# Side-chain substitutions in a nanobody against a RelE/StbE-family toxin

A helical glutamate, hydrogen-bonded to consecutive residues of the binder's CDR2 loop, marked one end of the modelled site. The target was a bacterial type II toxin-antitoxin mRNA interferase toxin of the RelE/StbE family, and the binder was a 113-residue nanobody. All structures and outcomes described here were computed, and none was tested experimentally.

Target sequence: MFQIRFLEKANHQLKKLEKNKTYKIQFKAVVKALAYLEQNPKHPSLKTHRYSGFSFVKKQVFEAYAQNHTSGAYRIFWYYGENNTIVIISITAHP

Starting nanobody: QVQLQESGGGLVQPGGSLRLSCAASGTIISETLMGWYRQAPGKERELVASISSRAILLYAESVEGRFTISRDNVKNTLYLQMNSLKPEDTAMYYCRDFLTSSWGQGTQVTVSS

Predicted structure:
């Protein structure tokens, strides 16, 4: 099981998403996706794949989906850190 | 340093109830994302319920309608009320602070006739 660490931007985005009552379903989907990420980043519902953005990150970045059974899924951008860690870069509807 | 201490586990008959507690220090549970996980023998640890700082609740489908997550912000304590317990609820239950990735040591719940 991985440890999860949030970069400052991702932490703010998660808290901002939480505060918006209109996006309650999306927030719950993100929490569920984070739980899948820490257990198994290859969980089928995450649709994990390589992502070429975030050039300041010197490791391979991955994109995972927070599936909510609607047309607009939030995305979780992350990379493998040290000591069995997943580092969350960004949590957003649009990259 | 974050410390989480679970209690309230035990042996209970099917249909029974238990209330788990998680006393927290080194973190303010009303300002973070808190959750309960469980791990049955031979299975992966799974999220059971979570409560956000703004009290947005999430439940696993298998426990929806039977389990209730809550907190006491004065005591800095997280709770899980478990009703209508089933043998498949038998597991070690863990308290979690998501934002610090901190775990408690767990409390055993055993549901058997």
């Amino acid at each position: 099981m991985f440890q999860i660490r949030f970069l400052e931007k991702a932490n703010h985005q998660l808290k901002k998403l939480e505060k918006n009552k209109t996006y309650k379903i999306q927030f719950k989907a993100v929490v569920k996706a984070l739980a899948y990420l820490e257990q198994n980043p290859k969980h089928p519902s995450l649709k994990t794949h390589r992502y070429s953005g975030f050039s300041f990150v010197k490791k391979q970045v991955f994109e995972a989906y927070a599936q909510n059974h609607t047309s607009g899924a939030y995305r979780i951008f992350w990379y493998y850190g040290e000591n069995n860690t997943i580092v969350i870069i960004s949590i957003t509807a649009h990259p | 340093q974050v410390q989480l201490q679970e209690s309230g586990g035990g042996l209970v008959q099917p249909g029974g109830s238990l209330r788990l507690s998680c006393a927290a220090s080194g973190t303010i549970i009303s300002e973070t994302l808190m959750g309960w996980y469980r791990q049955a023998p031979g299975k992966e640890r799974e999220l059971v319920a979570s409560i956000s700082s703004r009290a947005i609740l999430l439940y696993a489908e298998s426990v929806e309608g039977r389990f209730t997550i809550s907190r006491d912000n004065v005591k800095n304590t997280l709770y899980l009320q478990m009703n209508s317990l089933k043998p498949e609820d038998t597991a070690m239950y863990y308290c979690r602070d998501f934002l610090t990735s901190s775990w408690g040591q767990g409390t055993q719940v055993t549901v058997s006739s």

Residues were numbered sequentially along each chain, without an antibody numbering scheme. Each design added one substitution to the baseline, the best nanobody up to that point.

## Leu33→Phe

According to the structural model, Leu33→Phe decreased binding. In CDR1, Leu33 had rested against target Val31, whereas the variant could not be placed on the target with confidence. The aromatic ring may have been too bulky for this spot, and leucine was retained.

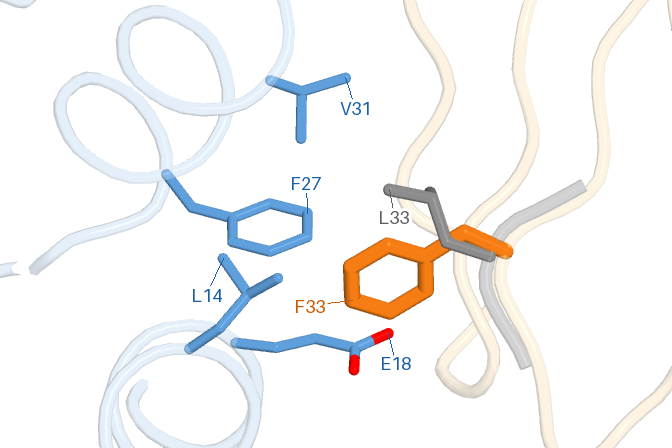
Leu33→Phe near target Leu14, Glu18, Phe27 and Val31, with the old side chain gray, the new one orange and target residues blue. Dashes in these pictures mark polar contacts in a single prediction; the description keeps to bonds found in a majority of the models.

## Ile56→Gln

Swapped into the baseline, Ile56→Gln impaired predicted binding. Ile56 of CDR2 had lain against target Lys24, Phe27 and Lys28, and glutamine gave no reliable binding pose. A polar amide probably suited this surface of aromatic ring and lysine methylenes poorly. Isoleucine stayed.

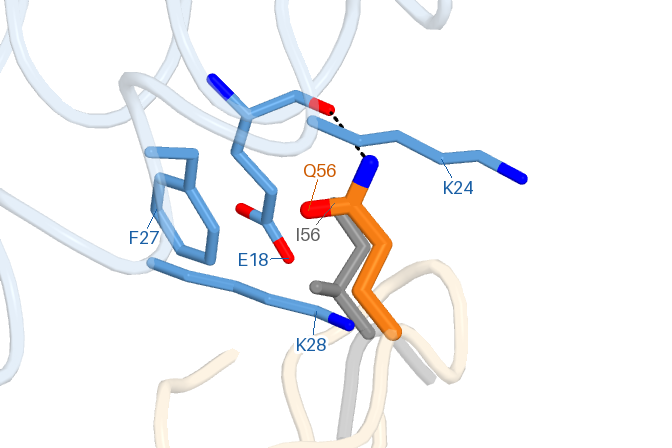
Ile56→Gln with target Glu18, Lys24, Phe27 and Lys28.

## Arg54→Gly

Introducing Arg54→Gly left predicted affinity about unchanged. Arg54 of CDR2 had touched target Glu18 and Lys19 and formed a backbone hydrogen bond to Glu18. Glycine kept only that bond, suggesting that the arginine side chain offered little net benefit. The baseline stood.

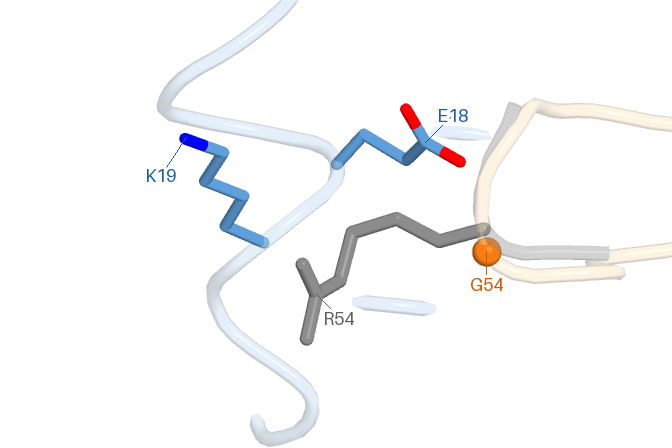
Arg54→Gly with target Glu18 and Lys19.

## Arg54→Tyr

In silico, the Arg54→Tyr variant's affinity was on par with the baseline. Tyrosine reproduced both the backbone bond to target Glu18 and the packing against Glu18 and Lys19. Covering these residues with a neutral ring apparently added nothing, and it was not adopted.

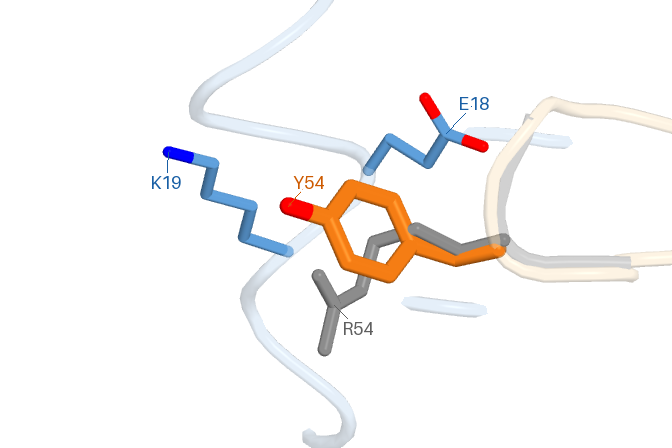
Arg54→Tyr beside target Glu18 and Lys19.

## Arg54→Glu

For binding to the target, Arg54→Glu was predicted to be beneficial. Glutamate preserved the arginine's contacts and added a salt bridge to target Lys19. Because glycine and tyrosine had removed the positive charge without benefit, the gain plausibly came from the new negative charge. This design became the baseline.

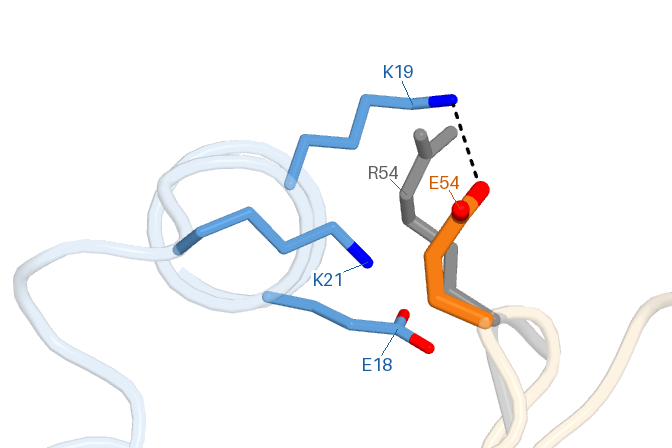
Arg54→Glu with target Glu18, Lys19 and Lys21.

## Leu58→Gln

With Leu58→Gln swapped in, the nanobody ended up a weaker predicted binder. Leu58 of CDR2 had contacted target Lys28, Val31 and Lys32. Glutamine still touched the lysines and hydrogen-bonded to the Lys28 backbone, but lost Val31. Elsewhere, binder Ser101 recovered a bond to the target Ile4 backbone, present in the starting design. These polar gains seemingly did not repay the lost hydrophobic contact, and leucine was kept.

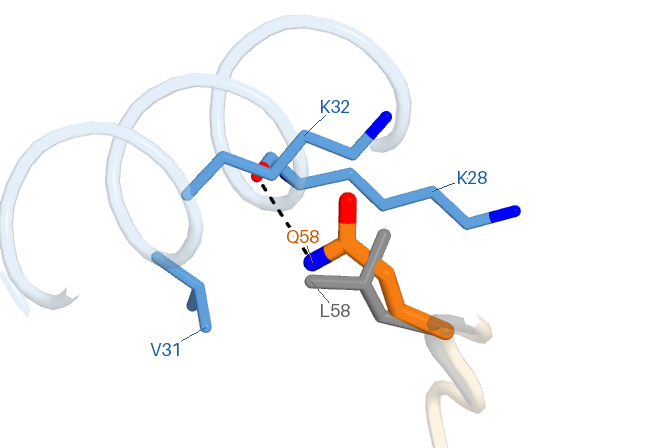
Leu58→Gln with target Lys28, Val31 and Lys32.

## Thr100→Arg

According to the structural model, Thr100→Arg left binding essentially unaffected. Neither side chain at this CDR3 position made a persistent contact with the target. The salt bridge from binder Glu54 to target Lys19 disappeared without evident cost, a caution against leaning too heavily on that one contact. Threonine remained.

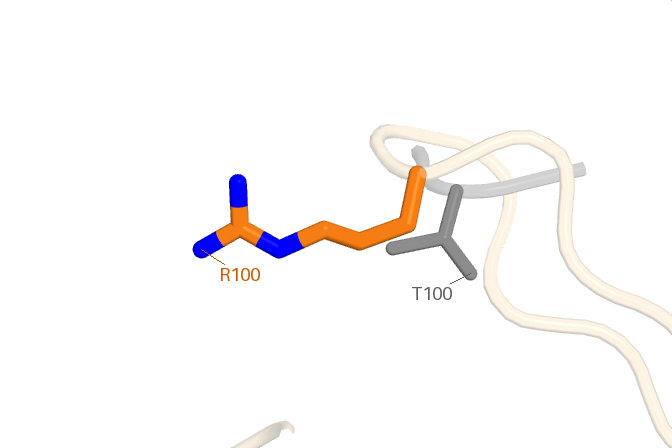
Thr100→Arg, with no target residue close enough to be drawn.

## Ile56→Leu

Swapped into the baseline, Ile56→Leu weakened modelled binding. Leucine still met target Lys24, Phe27 and Lys28, but lacked the contact that isoleucine made with Glu18 in this baseline. Binder Ser101 again picked up its bond to the target Ile4 backbone. Since the two isomers are similarly hydrophobic, shape probably mattered, and isoleucine was retained.

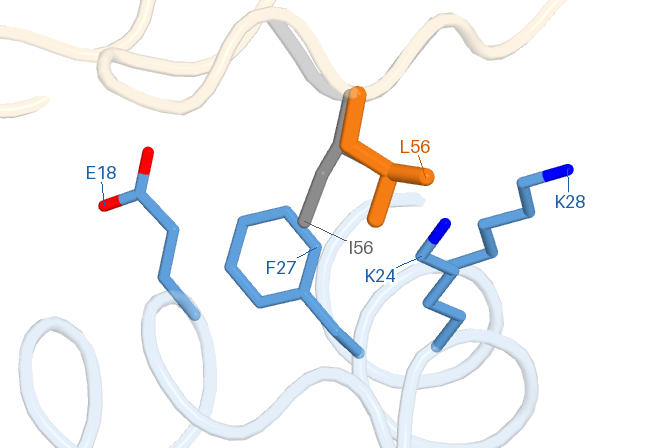
Ile56→Leu with target Glu18, Lys24, Phe27 and Lys28.

## Phe98→Met

Introducing Phe98→Met increased predicted affinity. Phe98 of CDR3 had packed against target Val31, whereas methionine only grazed Val31 and Phe6. The bond from binder Ser101 to the target Ile4 backbone returned, but it had also done so in poorer designs. A flexible side chain may have let the loop settle, although the contacts did not clearly explain the gain. Met98 joined Glu54 in the baseline.

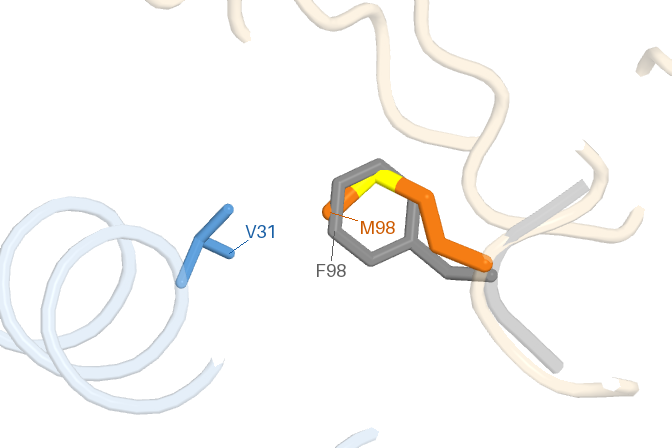
Phe98→Met beside target Val31.

## Glu54→Thr

In silico, the Glu54→Thr variant's affinity declined sharply relative to the baseline. Threonine kept the backbone bond and packing with target Glu18 and added a hydrogen bond to it, but lost both the packing and the salt bridge with Lys19. This fitted a preference for negative charge here. It did not fully explain so large a drop, since glycine had also lacked Lys19 contact yet matched arginine. Glutamate stayed.

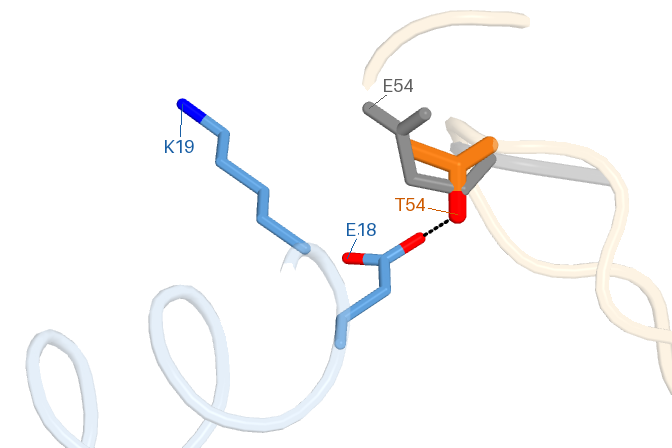
Glu54→Thr with target Glu18 and Lys19.

## Ser53→Asp

For binding to the target, Ser53→Asp was computed to be detrimental. Ser53 of CDR2 had hydrogen-bonded to target Glu18 through both backbone and side chain. Aspartate kept the backbone bond but replaced the hydroxyl donor with a negative charge close to Glu18, where repulsion was likely. Serine was kept.

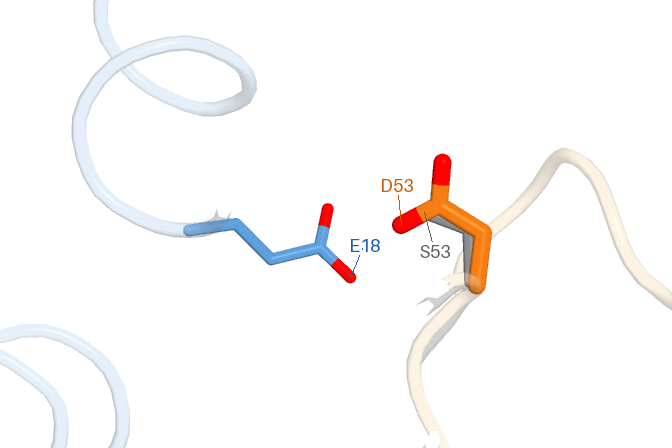
Ser53→Asp beside target Glu18.

## Ser52→Arg

With Ser52→Arg swapped in, the nanobody became a far weaker predicted binder. Ser52 of CDR2 had hydrogen-bonded to target Glu18 while nestling against it and Phe27. Although arginine could in principle pair with glutamate, no dependable complex emerged, perhaps because its long side chain had no room. The substitution was discarded.

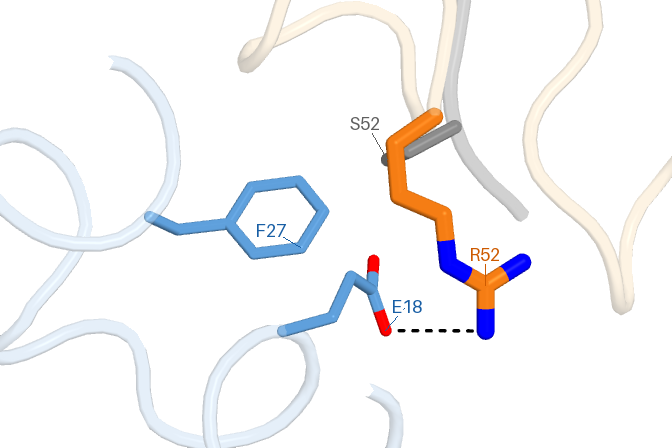
Ser52→Arg with target Glu18 and Phe27.

## Ile56→Val

According to the structural model, Ile56→Val decreased binding. Valine, like isoleucine, touched target Lys24, Phe27 and Lys28. Nearby, however, binder Glu54 lost its salt bridge to target Lys19, and binder Leu58 lost contact with target Lys32. The shorter side chain may have seated CDR2 less well. Taken with glutamine and leucine, this suggested that the site favored isoleucine's particular size and branching, and it was retained.

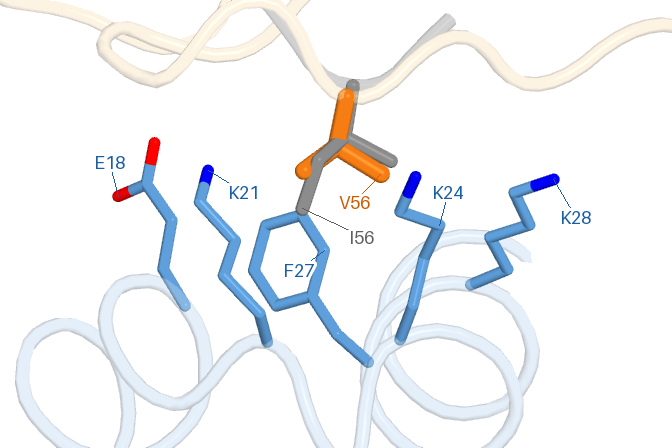
Ile56→Val with target Glu18, Lys21, Lys24, Phe27 and Lys28.

## Ser52→Lys

Swapped into the baseline, Ser52→Lys severely impaired predicted binding. In place of serine's close fit against target Glu18 and Phe27, lysine yielded no trustworthy pose. As with arginine, a complementary charge apparently could not make up for excess length and the loss of the hydroxyl. Serine remained.

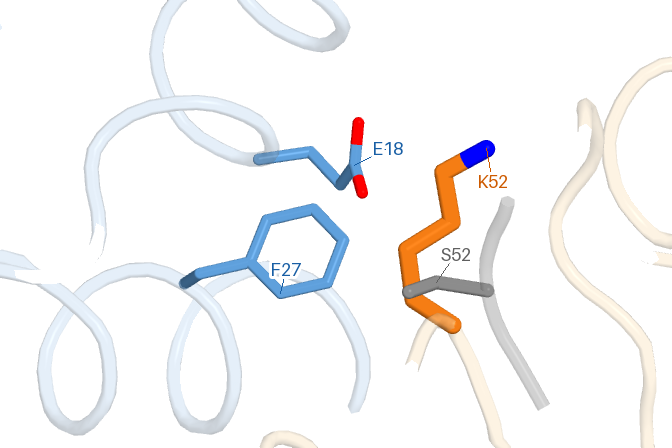
Ser52→Lys with target Glu18 and Phe27.

## Glu31→Asp

Introducing Glu31→Asp left predicted affinity much the same. Glu31 of CDR1 had formed a backbone hydrogen bond to target Lys15, while aspartate made no lasting contact. That bond therefore seemed to contribute little, and the baseline was unchanged.

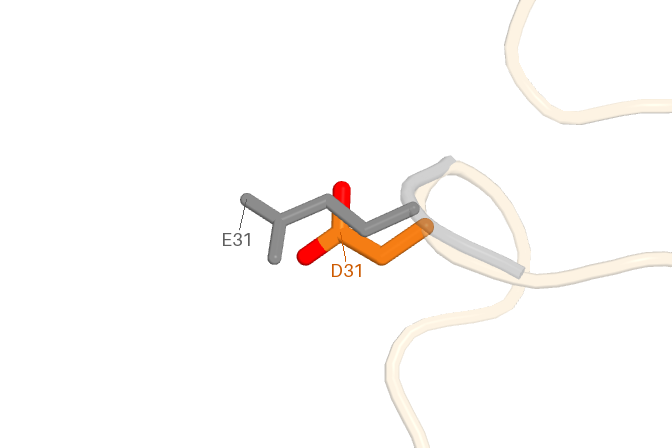
Glu31→Asp, with no target residue near enough to be shown.

## Arg96→Gln

In silico, the Arg96→Gln variant's affinity improved over the baseline. At the base of CDR3, arginine's salt bridge to target Glu38 gave way to a neutral hydrogen bond. Binder Tyr37 shifted its packing from target Glu38 to Ala35, while binder Leu57 gained a backbone hydrogen bond to target Lys28 and Leu58 gained packing against that lysine. The smaller side chain may have let the nanobody lie more closely along the helix. Gln96 was carried forward.

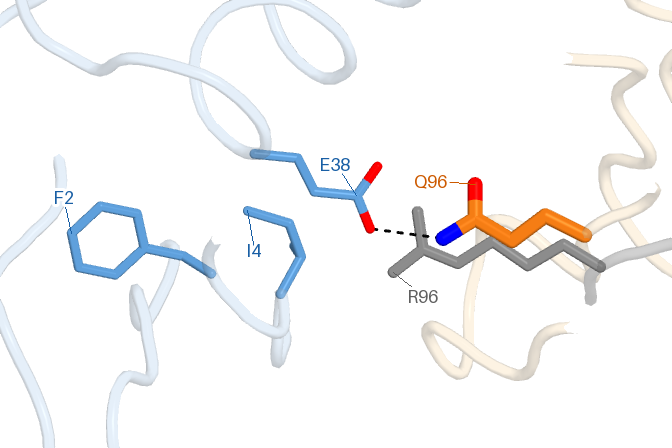
Arg96→Gln with target Phe2, Ile4 and Glu38.

## Ser101→Lys

For binding to the target, Ser101→Lys was predicted to be strongly detrimental. In this baseline, Ser101 of CDR3 touched target Gln3 and hydrogen-bonded to Glu38 and the Ile4 backbone. Lysine merely leaned on Ile4 and formed no salt bridge with Glu38. Binder Tyr37 also lost contact with target Ala35, as did binder Leu99 with target Phe6. The long side chain probably disrupted a compact polar junction, and serine was kept.

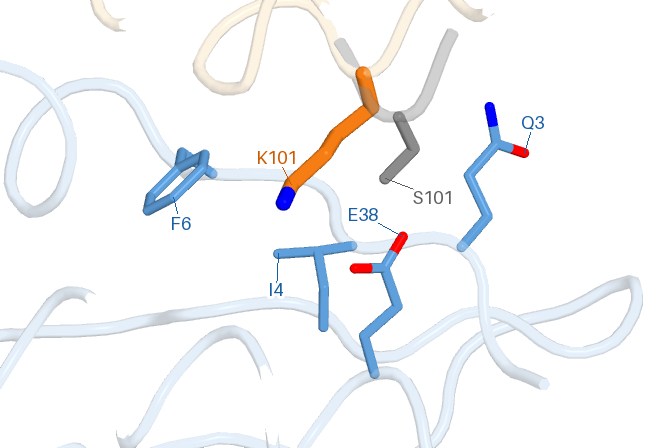
Ser101→Lys with target Gln3, Ile4, Phe6 and Glu38.

## The resulting nanobody

The best design combined Arg54→Glu, Phe98→Met and Arg96→Gln. It was predicted to bind far better than the starting nanobody, and its interface was modelled with confidence.

Final sequence: QVQLQESGGGLVQPGGSLRLSCAASGTIISETLMGWYRQAPGKERELVASISSEAILLYAESVEGRFTISRDNVKNTLYLQMNSLKPEDTAMYYCQDMLTSSWGQGTQVTVSS

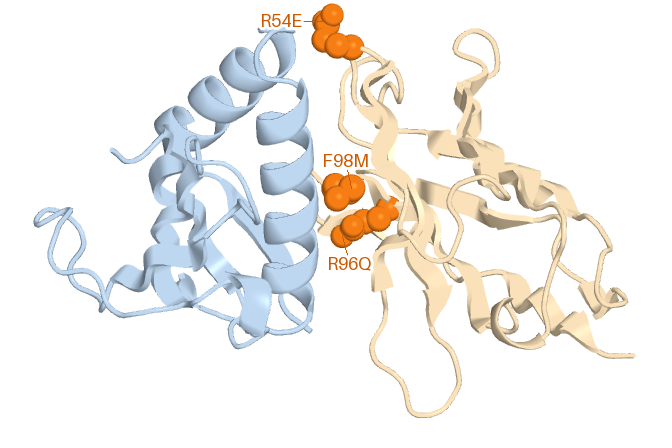
The final complex, with the target pale blue, the binder pale orange and side chains that differ from the start as orange spheres.

## What the target wants from a binder

Around target Glu18, the predictions favored small hydrogen-bond donors, namely the serines at binder positions 52 and 53. They also favored glutamate at binder position 54, within reach of target Lys19. Charge had to be placed precisely, since an acid one position earlier faced Glu18 instead.

Along the target helix from Lys24 to Lys32, the preferred side chains were aliphatic. Binder Ile56 lay over target Phe27 and the flanking lysines, while binder Leu33, Leu58 and Met98 gathered around target Val31. Framework Tyr37 and Leu47 covered target Ala35, although neither was varied.

Near target Glu38 and the Gln3–Phe6 strand, the predictions favored neutral polar residues, binder Gln96 and Ser101, with Leu99 resting on target Phe6. Binder positions 31 and 100 tolerated the single substitution tried at each.

The predictions argued against long cations at binder positions 52 and 101, aspartate at 53, threonine at 54, phenylalanine at 33 or 98, glutamine at 56 or 58, and even leucine or valine at 56. Both target glutamates appeared better served by well-fitting neutral donors than by the large positive side chains tried.